The starting design is a nanobody that sits against a mostly helical surface of its target, the TetR/AcrR family repressor of the nem operon from Methylohalomonas lacus.

Target: MTAGRPNSYEIERVIDQATQVFWRQGYQATSIADLLDATQLSRSSLYQAFSNKENLFSRCLQNYCDDLAAQLRQQLADAETGRAFIETTFMQVARGADDPQLRLGCLAMNTAIELGHEDTALAQQAHAGLQQFADIFTAAIRRGQSEQVIAATLDADALGYYLVSGMCGLRTLLKCGAGRSRAEGVARQVLAALD

Starting nanobody: QVKLEESGGGLVQAGGSLRLSCAASGRTSFIKRAGWFRQTPGKERELVAAINIESGSTHYADSVKGRFTISRDNAKSTVYLQMNSLKPEDTAVYYCAAKIYLKYEDYWGPGTQVTVSS

Modelled complex:
């Protein structure tokens, strides 16, 4: 067992593994022992790298939000239109109702629900992540408006935040066991807001 | 999904060099990290080198530091391992691996044999 500072690859691996544990179990229910088992770190190495559970979770939450934003931005860049990006994003989640990873919900929303009314730094971080996603949806809407596939009269900022709410709601329903048919129906109703 | 295919393996004399390539196809824009692992018979697969696709940050096993260099060409969706000053103990099957954003499991190539003769 080595009591040294983990290199950058080990830190990235640990964050990925810890993220999965926190995503399945939530912040408060996850023990240090759970994290040691999942990451295969010694207790001293984990504390030396991250100081405490809260800091490790903060790194996990930030990594999740950054990864998801990077994926969404790439999907928007590859999409034929801003509207097509939004439709594909919602329908892919709905059609993936049997995917165990998608049934974990959105880590940012899960954190906001678990910790939100405590006005903690983690709750503020979760909100910033949700805003980051809203900004991407707003950009997609504005692009769709310029492409004349989304009405120019729609309030892009309000609609972008609405789409985050819709996606988080959809992900939460999947977490609670909603089947594919129900999930697709919900997605289509959320997407009707683009009309 | 992502499919990985290694090339560039073969037989080389000690002190020589080889360059391994790992070509990725499919949804390659979602690769977060890529790396090279190696395995000798009867042993567990070990990490050789890794690269973070977004940051360019690299990592090397102690046994290869200073001799091997991992790099990438994003336009070709390809990751390389330049292996210099090869030693007989570098003989192994070398595997390319890729980590996809928000996925638990890594994707693996079929492997390529590297044999270093004395």
């Amino acid at each position: 067992m080595t009591a040294g500072r983990p290199n950058s690859y080990e830190i990235e691996r640990v964050i990925d593994q810890a993220t999965q544990v926190f995503w399945r179990q939530g912040y408060q229910a996850t023990s240090i022992a759970d994290l040691l088992d999942a990451t295969q770190l010694s207790r001293s190495s984990l504390y030396q790298a991250f100081s405490n559970k809260e800091n490790l979770f903060s790194r996990c939450l930030q990594n999740y939000c950054d990864d998801l934003a990077a994926q969404l931005r790439q999907q928007l860049a590859d999409a034929e239109t801003g509207r097509a990006f939004i439709e594909t994003t919602f329908m892919q989640v709905a059609r993936g109702a049997d995917d165990p990873q998608l049934r974990l919900g959105c880590l940012a929303m899960n954190t906001a629900i678990e910790l939100g009314h405590e006005d903690t730094a983690l709750a503020q971080q979760a909100h910033a992540g949700l805003q980051q996603f809203a900004d991407i949806f707003t950009a997609a809407i504005r692009r769709g408006q310029s492409e004349q596939v989304i009405a120019a009269t729609l309030d892009a900022d309000a609609l972008g935040y609405y789409l985050v709410s819709g996606m988080c709601g959809l992900r939460t329903l999947l977490k609670c066991g909603a089947g594919r048919s129900r999930a697709e129906g919900v997605a289509r109703q959320v997407l009707a807001a683009l009309d | 999904q992502v499919k990985l295919e290694e090339s560039g393996g073969g037989l080389v004399q000690a002190g020589g060099s080889l360059r391994l390539s790992c070509a990725a196809s499919g949804r390659t824009s979602f690769i977060k990290r890529a790396g090279w692992f190696r395995q000798t018979p009867g042993k567990e697969r070990e990490l050789v080198a890794a690269i973070n696709i977004e940051s360019g940050s690299t990592h090397y096993a102690d046994s290869v530091k200073g001799r091997f260099t991992i790099s990438r060409d994003n336009a070709k969706s390809t990751v390389y391992l330049q292996m210099n000053s090869l030693k007989p103990e570098d003989t192994a099957v070398y595997y390319c691996a890729a980590k996809i954003y928000l996925k638990y499991e890594d994707y693996w190539g079929p492997g390529t044999q590297v044999t270093v003769s004395s």

Every structure and outcome here is a computational prediction rather than a measurement. Residues are numbered sequentially along each chain, without an antibody numbering scheme.

The nanobody's CDR1 loop reaches target Gln71, Gln74 and Gln75, and its Lys32 and Arg33 form salt bridges with target aspartates. CDR2 lies by target Asn7, Tyr9 and Glu12, while CDR3 meets target Gln20, Tyr64, Asp67 and Leu68. All mutations are in the nanobody, and each mutant is made from and compared with the reference, the best design so far.

## Mutant 1

What does F30T/R33N do?

Prediction: It is expected to hurt greatly. Phe30 lies against target Gln71 and Gln75, and Arg33 pairs with target Asp16. The mutant cannot be placed reliably, perhaps because shorter, neutral side chains sacrifice both packing and charge.

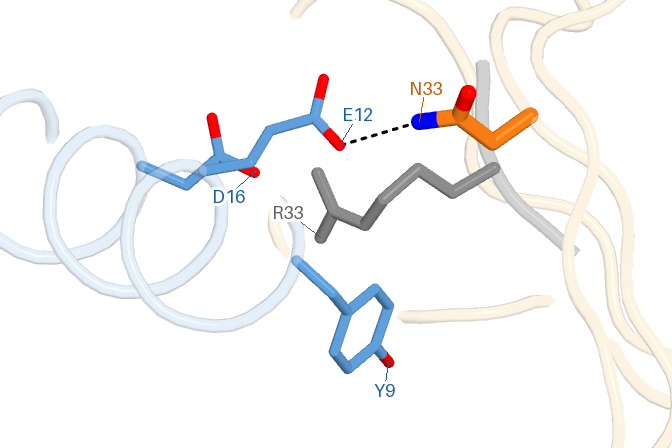
R33N near target Tyr9, Glu12 and Asp16, with the old side chain gray, the new one orange and target residues blue. Throughout, dashed lines are the polar contacts of just the one model drawn; only those that persist from model to model count as bonds in the text.

## Mutant 2

How does H59T/L102T fare?

Prediction: It badly underperforms in silico. His59 hydrogen-bonds to target Asn7 and touches Tyr9, while Leu102 nestles against target Tyr64, Asp67 and Leu68. Threonines may be too short for either job, though their positions are uncertain.

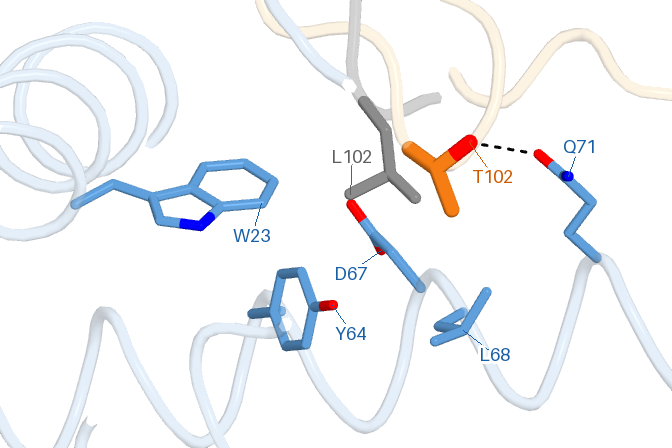
L102T near target Tyr64, Asp67 and Leu68.

## Mutant 3

What follows from N52H/K99H?

Prediction: This is a poorer predicted binder, with no dependable pose. Asn52 hydrogen-bonds to target Glu12, and Lys99 grazes target Asp16. Histidine, being mostly uncharged, may replace lysine poorly beside that acid.

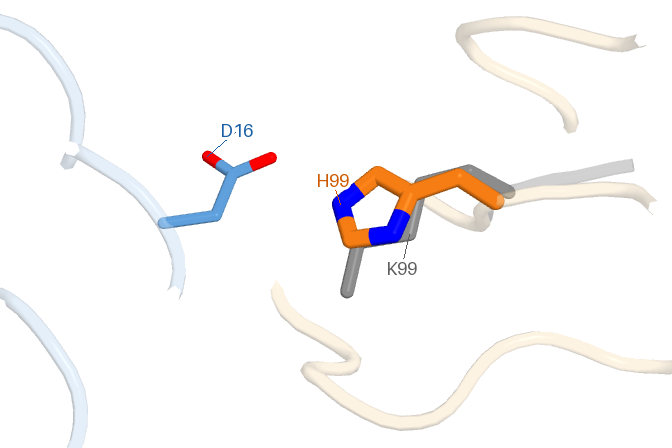
K99H near target Asp16.

## Mutant 4

What about L102F/K103L?

Prediction: A much poorer predicted binder results, and its placement is unresolved. Lys103 only brushes target Asp99, so suspicion falls on Leu102, whose niche by target Tyr64 and Leu68 may not suit a rigid ring.

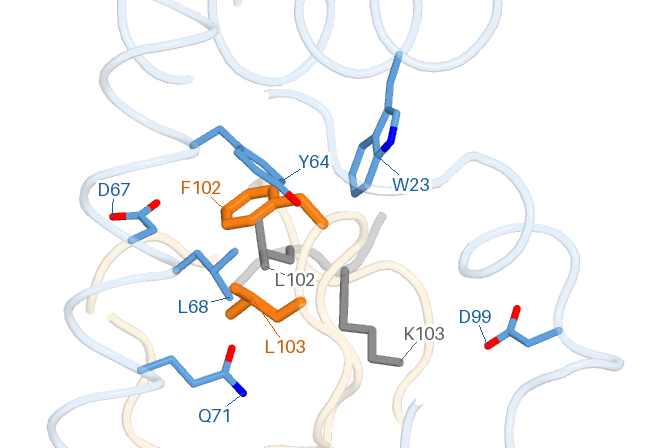
L102F/K103L near target Tyr64, Leu68 and Asp99.

## Mutant 5

How does N52R/L102V compare?

Prediction: It underperforms in silico. Arginine could in principle pair with target Glu12, Asn52's partner, but no trustworthy pose shows this. Valine, one carbon smaller than leucine, may fall short of target Tyr64 and Leu68.

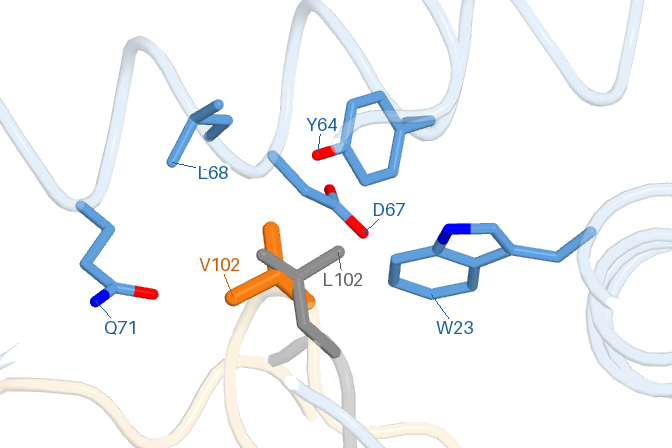
L102V near target Tyr64, Asp67 and Leu68.

## Mutant 6

What is the effect of R33Q/H59Q?

Prediction: The pair is expected to hurt severely. Glutamine can hydrogen-bond, but offers neither Arg33's charge for target Asp16 nor His59's ring for target Tyr9. Either loss might explain why the binding mode becomes unclear.

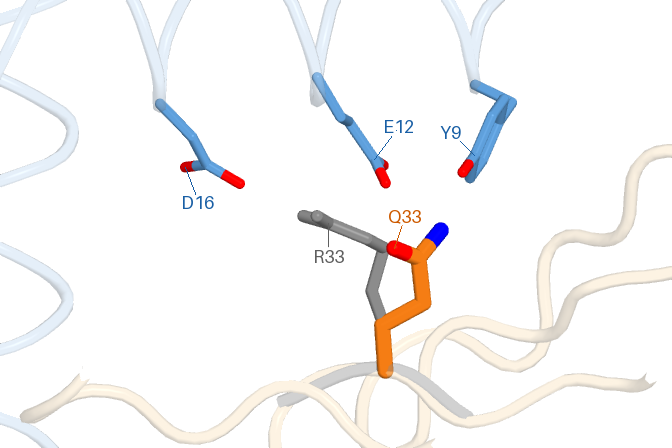
R33Q near target Tyr9, Glu12 and Asp16, overlaid on the reference's pose.

## Mutant 7

Where does R27K/S29Y leave the design?

Prediction: It becomes a poorer predicted binder. Arg27 hardly reaches target Gln75, and Ser29 rests on target Gln74. These modest contacts do not explain the result, and the new ones cannot be assigned.

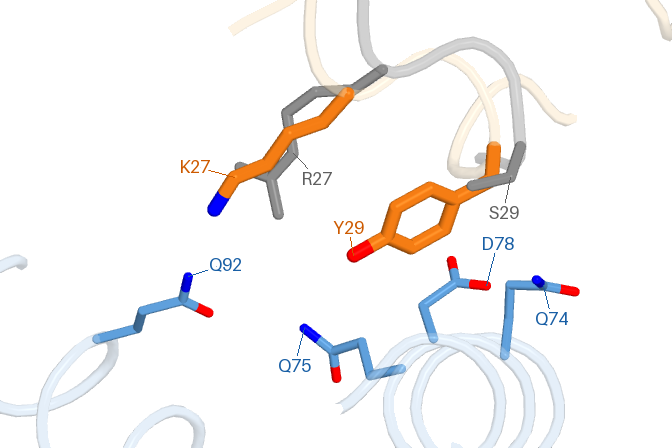
R27K/S29Y near target Gln74 and Gln75.

## Mutant 8

Does H59F/K99Y help or hurt?

Prediction: It is expected to hurt, and its pose is doubtful. Phenylalanine keeps a ring but cannot make His59's hydrogen bond to target Asn7, while tyrosine removes a positive charge near target Asp16. Either could matter.

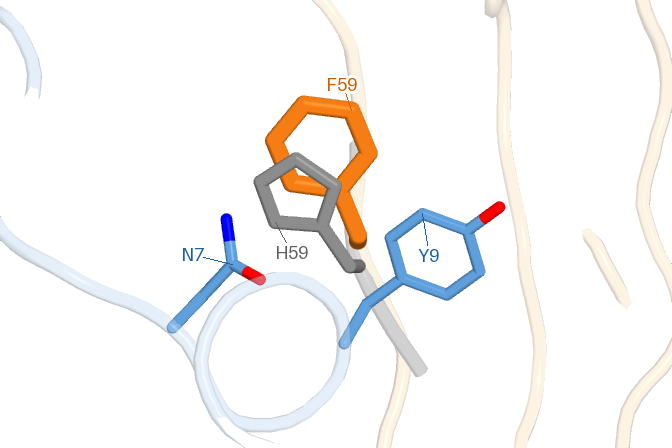
H59F near target Asn7 and Tyr9.

## Mutant 9

How does T58G/H59R perform?

Prediction: It underperforms by a wide margin in silico, without settling on the target. Thr58 has no consistent contact, but glycine may loosen CDR2. Arginine may also fit poorly where His59 meets target Asn7 and Tyr9.

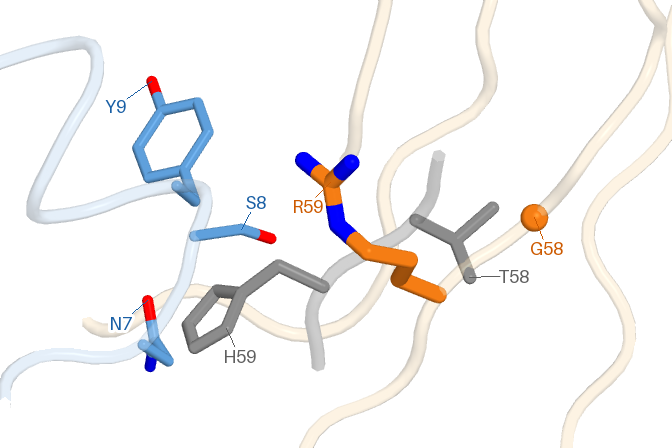
T58G/H59R near target Asn7, Ser8 and Tyr9.

## Mutant 10

What does S29L/Y104F do?

Prediction: It strongly outperforms in silico and becomes the reference. Leu29 only skims target Gln74, where serine packed. Tyr104 touched just target Gln20, but Phe104 lies against target Gln20, Trp23, Arg24, Gln101 and Leu104, and its backbone hydrogen-bonds to both glutamines. The nanobody's Leu102 also gains a backbone bond to target Gln101.

Without its hydroxyl, the ring probably settles more easily among these partly nonpolar side chains, although neither mutation is tested alone.

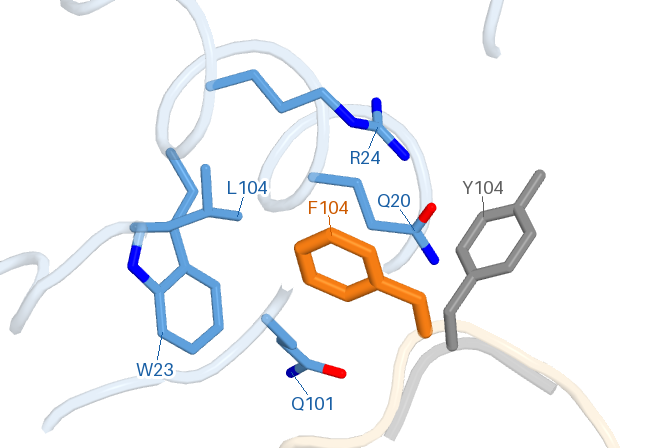
Y104F near target Gln20, Trp23, Arg24, Gln101 and Leu104.

## Mutant 11

What happens with S57L/H59D?

Prediction: The mutant is a far poorer predicted binder, with no clear position. Ser57 lightly touches target Ser8, and His59 now simply packs against target Asn7 and Tyr9. Aspartate removes that ring and may be repelled by nearby target acids.

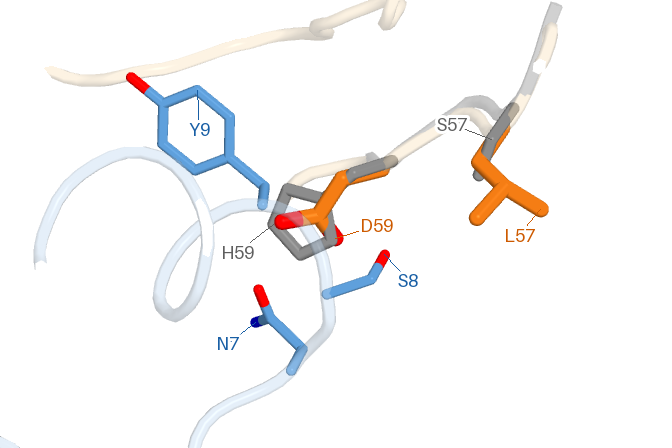
S57L/H59D near target Asn7, Ser8 and Tyr9, overlaid on the reference's pose.

## Mutant 12

How does K99F/Y101G compare?

Prediction: It underperforms in silico. Phe99 still touches target Asp16, without lysine's charge, and Gly101 gives up tyrosine's contact with target Asp67. The nanobody's Phe104 loses target Arg24 and both backbone bonds while picking up target Asp16, suggesting that CDR3 shifts.

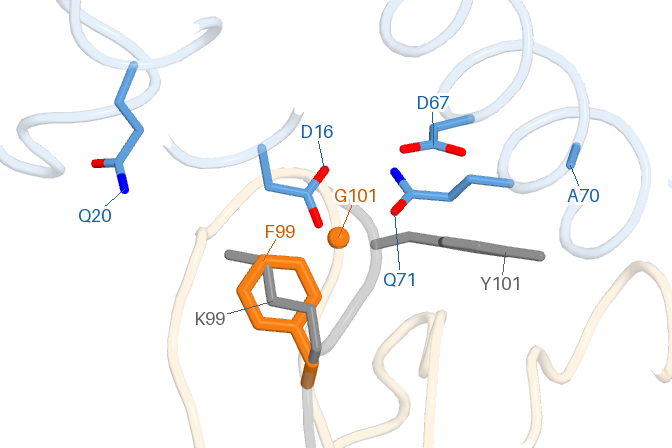
K99F/Y101G near target Asp16 and Asp67.

## Mutant 13

What comes of A50R/F104W?

Prediction: These mutations are expected to hurt considerably. Ala50 sits against target Tyr9, and Phe104 against the patch around target Trp23. Both replacements are bulkier, so crowding is plausible, but the modelled complex is too uncertain to confirm it.

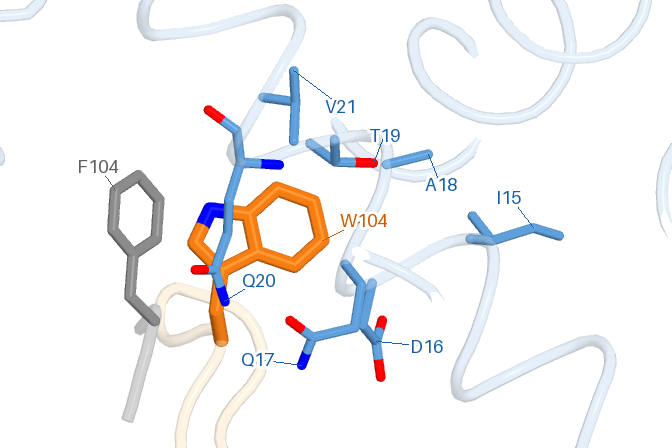
F104W near target Asp16, Gln17 and Gln20, overlaid on the reference's pose.

## Mutant 14

How does K103R/F104Y fare?

Prediction: It is a much poorer predicted binder. Where Lys103 grazed target Gln101, arginine packs against it and forms a salt bridge with target Asp99. However, Tyr104 retreats to target Gln20 alone, and the nanobody's Leu102 loses its backbone bond. This mirrors mutant 10 and suggests that the hydroxyl costs more than the salt bridge returns.

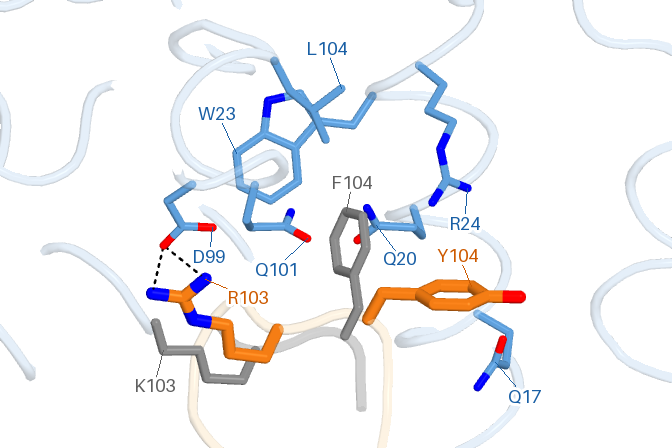
K103R/F104Y near target Gln20, Trp23, Asp99 and Gln101.

## Mutant 15

What is the effect of L29V/L102R?

Prediction: In silico it underperforms heavily, and no convincing pose emerges. Leu29 has little contact with target Gln74 to lose. The likelier problem is replacing Leu102 with a long, charged chain beside hydrophobic target Tyr64 and Leu68.

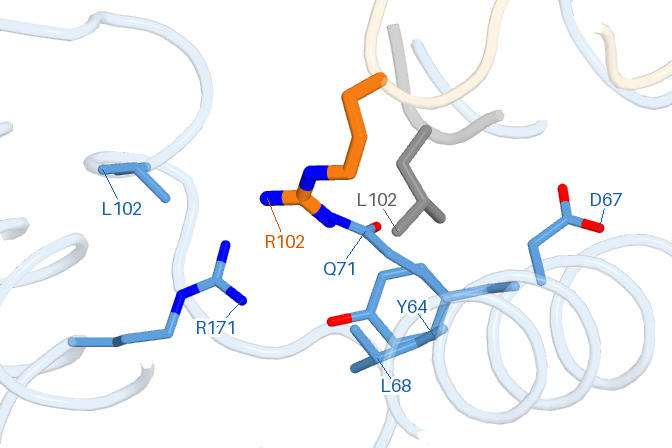
L102R near target Tyr64, Asp67 and Leu68.

## Mutant 16

What about R33K/F104M?

Prediction: The pair is expected to hurt greatly, leaving the interface undefined. Arg33 now packs on target Tyr9 and bridges to both Glu12 and Asp16, which lysine's smaller charged group may not manage. Methionine lacks the flat face that Phe104 presents to the target.

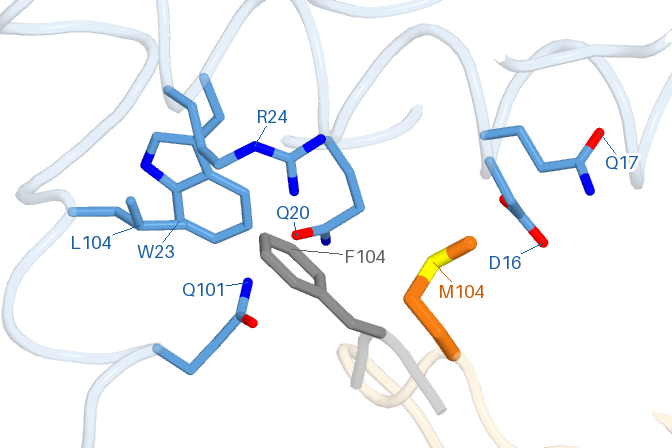
F104M near target Gln20, Trp23, Arg24 and Leu104.

## Mutant 17

How does L102N/F104L perform?

Prediction: It too is a far poorer predicted binder, of uncertain orientation. Asparagine puts a polar group where Leu102 meets target Tyr64 and Leu68, and leucine may cover less of the target's Trp23 patch than Phe104 does.

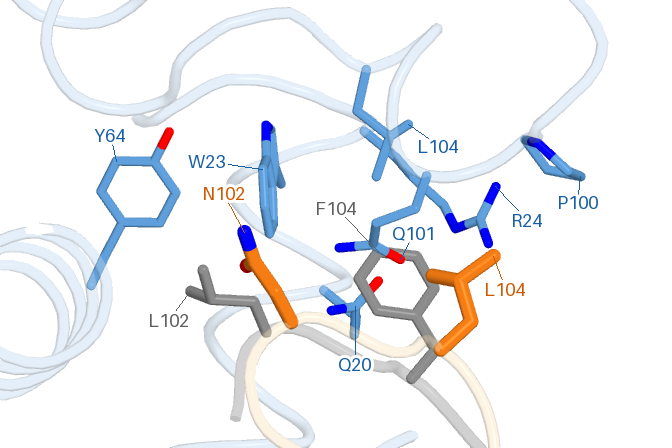
L102N/F104L near target Trp23, Tyr64 and Leu104.

## Mutant 18

What follows from N52Y/Y101L?

Prediction: It is expected to help greatly and becomes the reference. Asn52 offered a hydrogen bond to target Glu12, whereas Tyr52 lies along target Tyr9, Glu12, Arg13 and Asp16, hydrogen-bonding to Asp16 and the Arg13 backbone. Leu101 keeps tyrosine's contact with target Asp67.

The nanobody's Ser55 now bonds to target Glu12, and its Ser57 packs against target Ser8 and Tyr9. In exchange, its Arg33 loses the Glu12 salt bridge, Leu47 leaves Tyr9, and Phe104 drops its bond to Gln20. A long ring with a polar tip seems suited to position 52, though Y101L may share the credit.

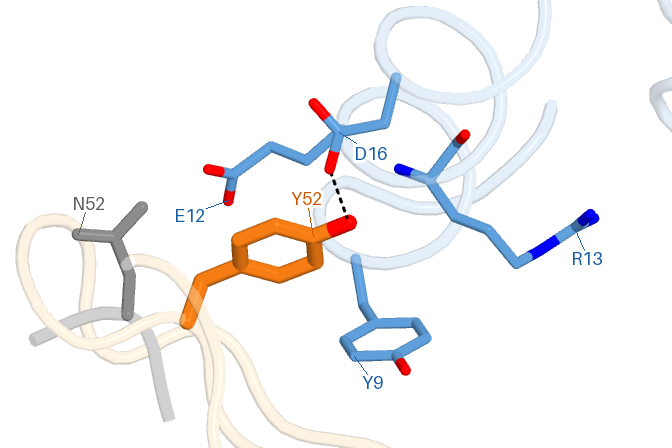
N52Y near target Tyr9, Glu12, Arg13 and Asp16.

## What the target wants

The best design carries S29L/N52Y/Y101L/Y104F. It is a far better predicted binder than the start, with a confidently modelled interface.

Final nanobody: QVKLEESGGGLVQAGGSLRLSCAASGRTLFIKRAGWFRQTPGKERELVAAIYIESGSTHYADSVKGRFTISRDNAKSTVYLQMNSLKPEDTAVYYCAAKILLKFEDYWGPGTQVTVSS

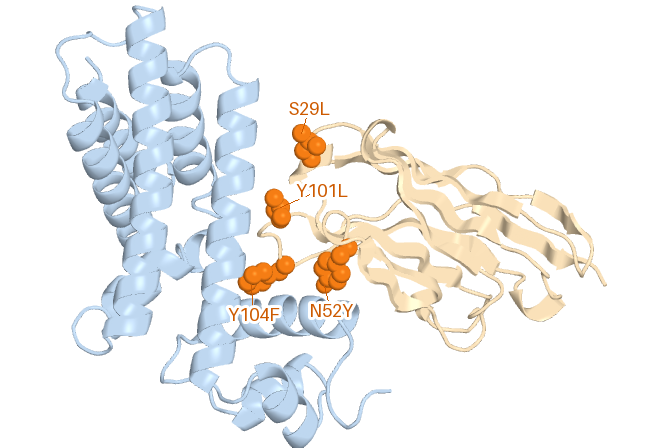
The final complex, with the target pale blue, the nanobody pale orange and side chains that differ from the start as orange spheres.

The predictions favor three nanobody anchors: Phe104 against the target's Trp23 patch, Leu102 against target Tyr64 and Leu68, and Tyr52 along the target helix from Tyr9 to Asp16. Around them, they favor keeping Lys32, Arg33 and Lys99 positive near target Asp16 or Asp67, Ala50 and His59 against target Tyr9, and Phe30 against the target's glutamines. Nanobody Lys32 is never varied, and the leucines at 29 and 101 may just be passengers.

Since mutations always come in pairs, individual roles remain inferences. Still, the predictions argue against even conservative swaps of the nanobody's Arg33, His59 or Leu102, against histidine or arginine at 52, and against a hydroxyl, a larger ring or no ring at 104.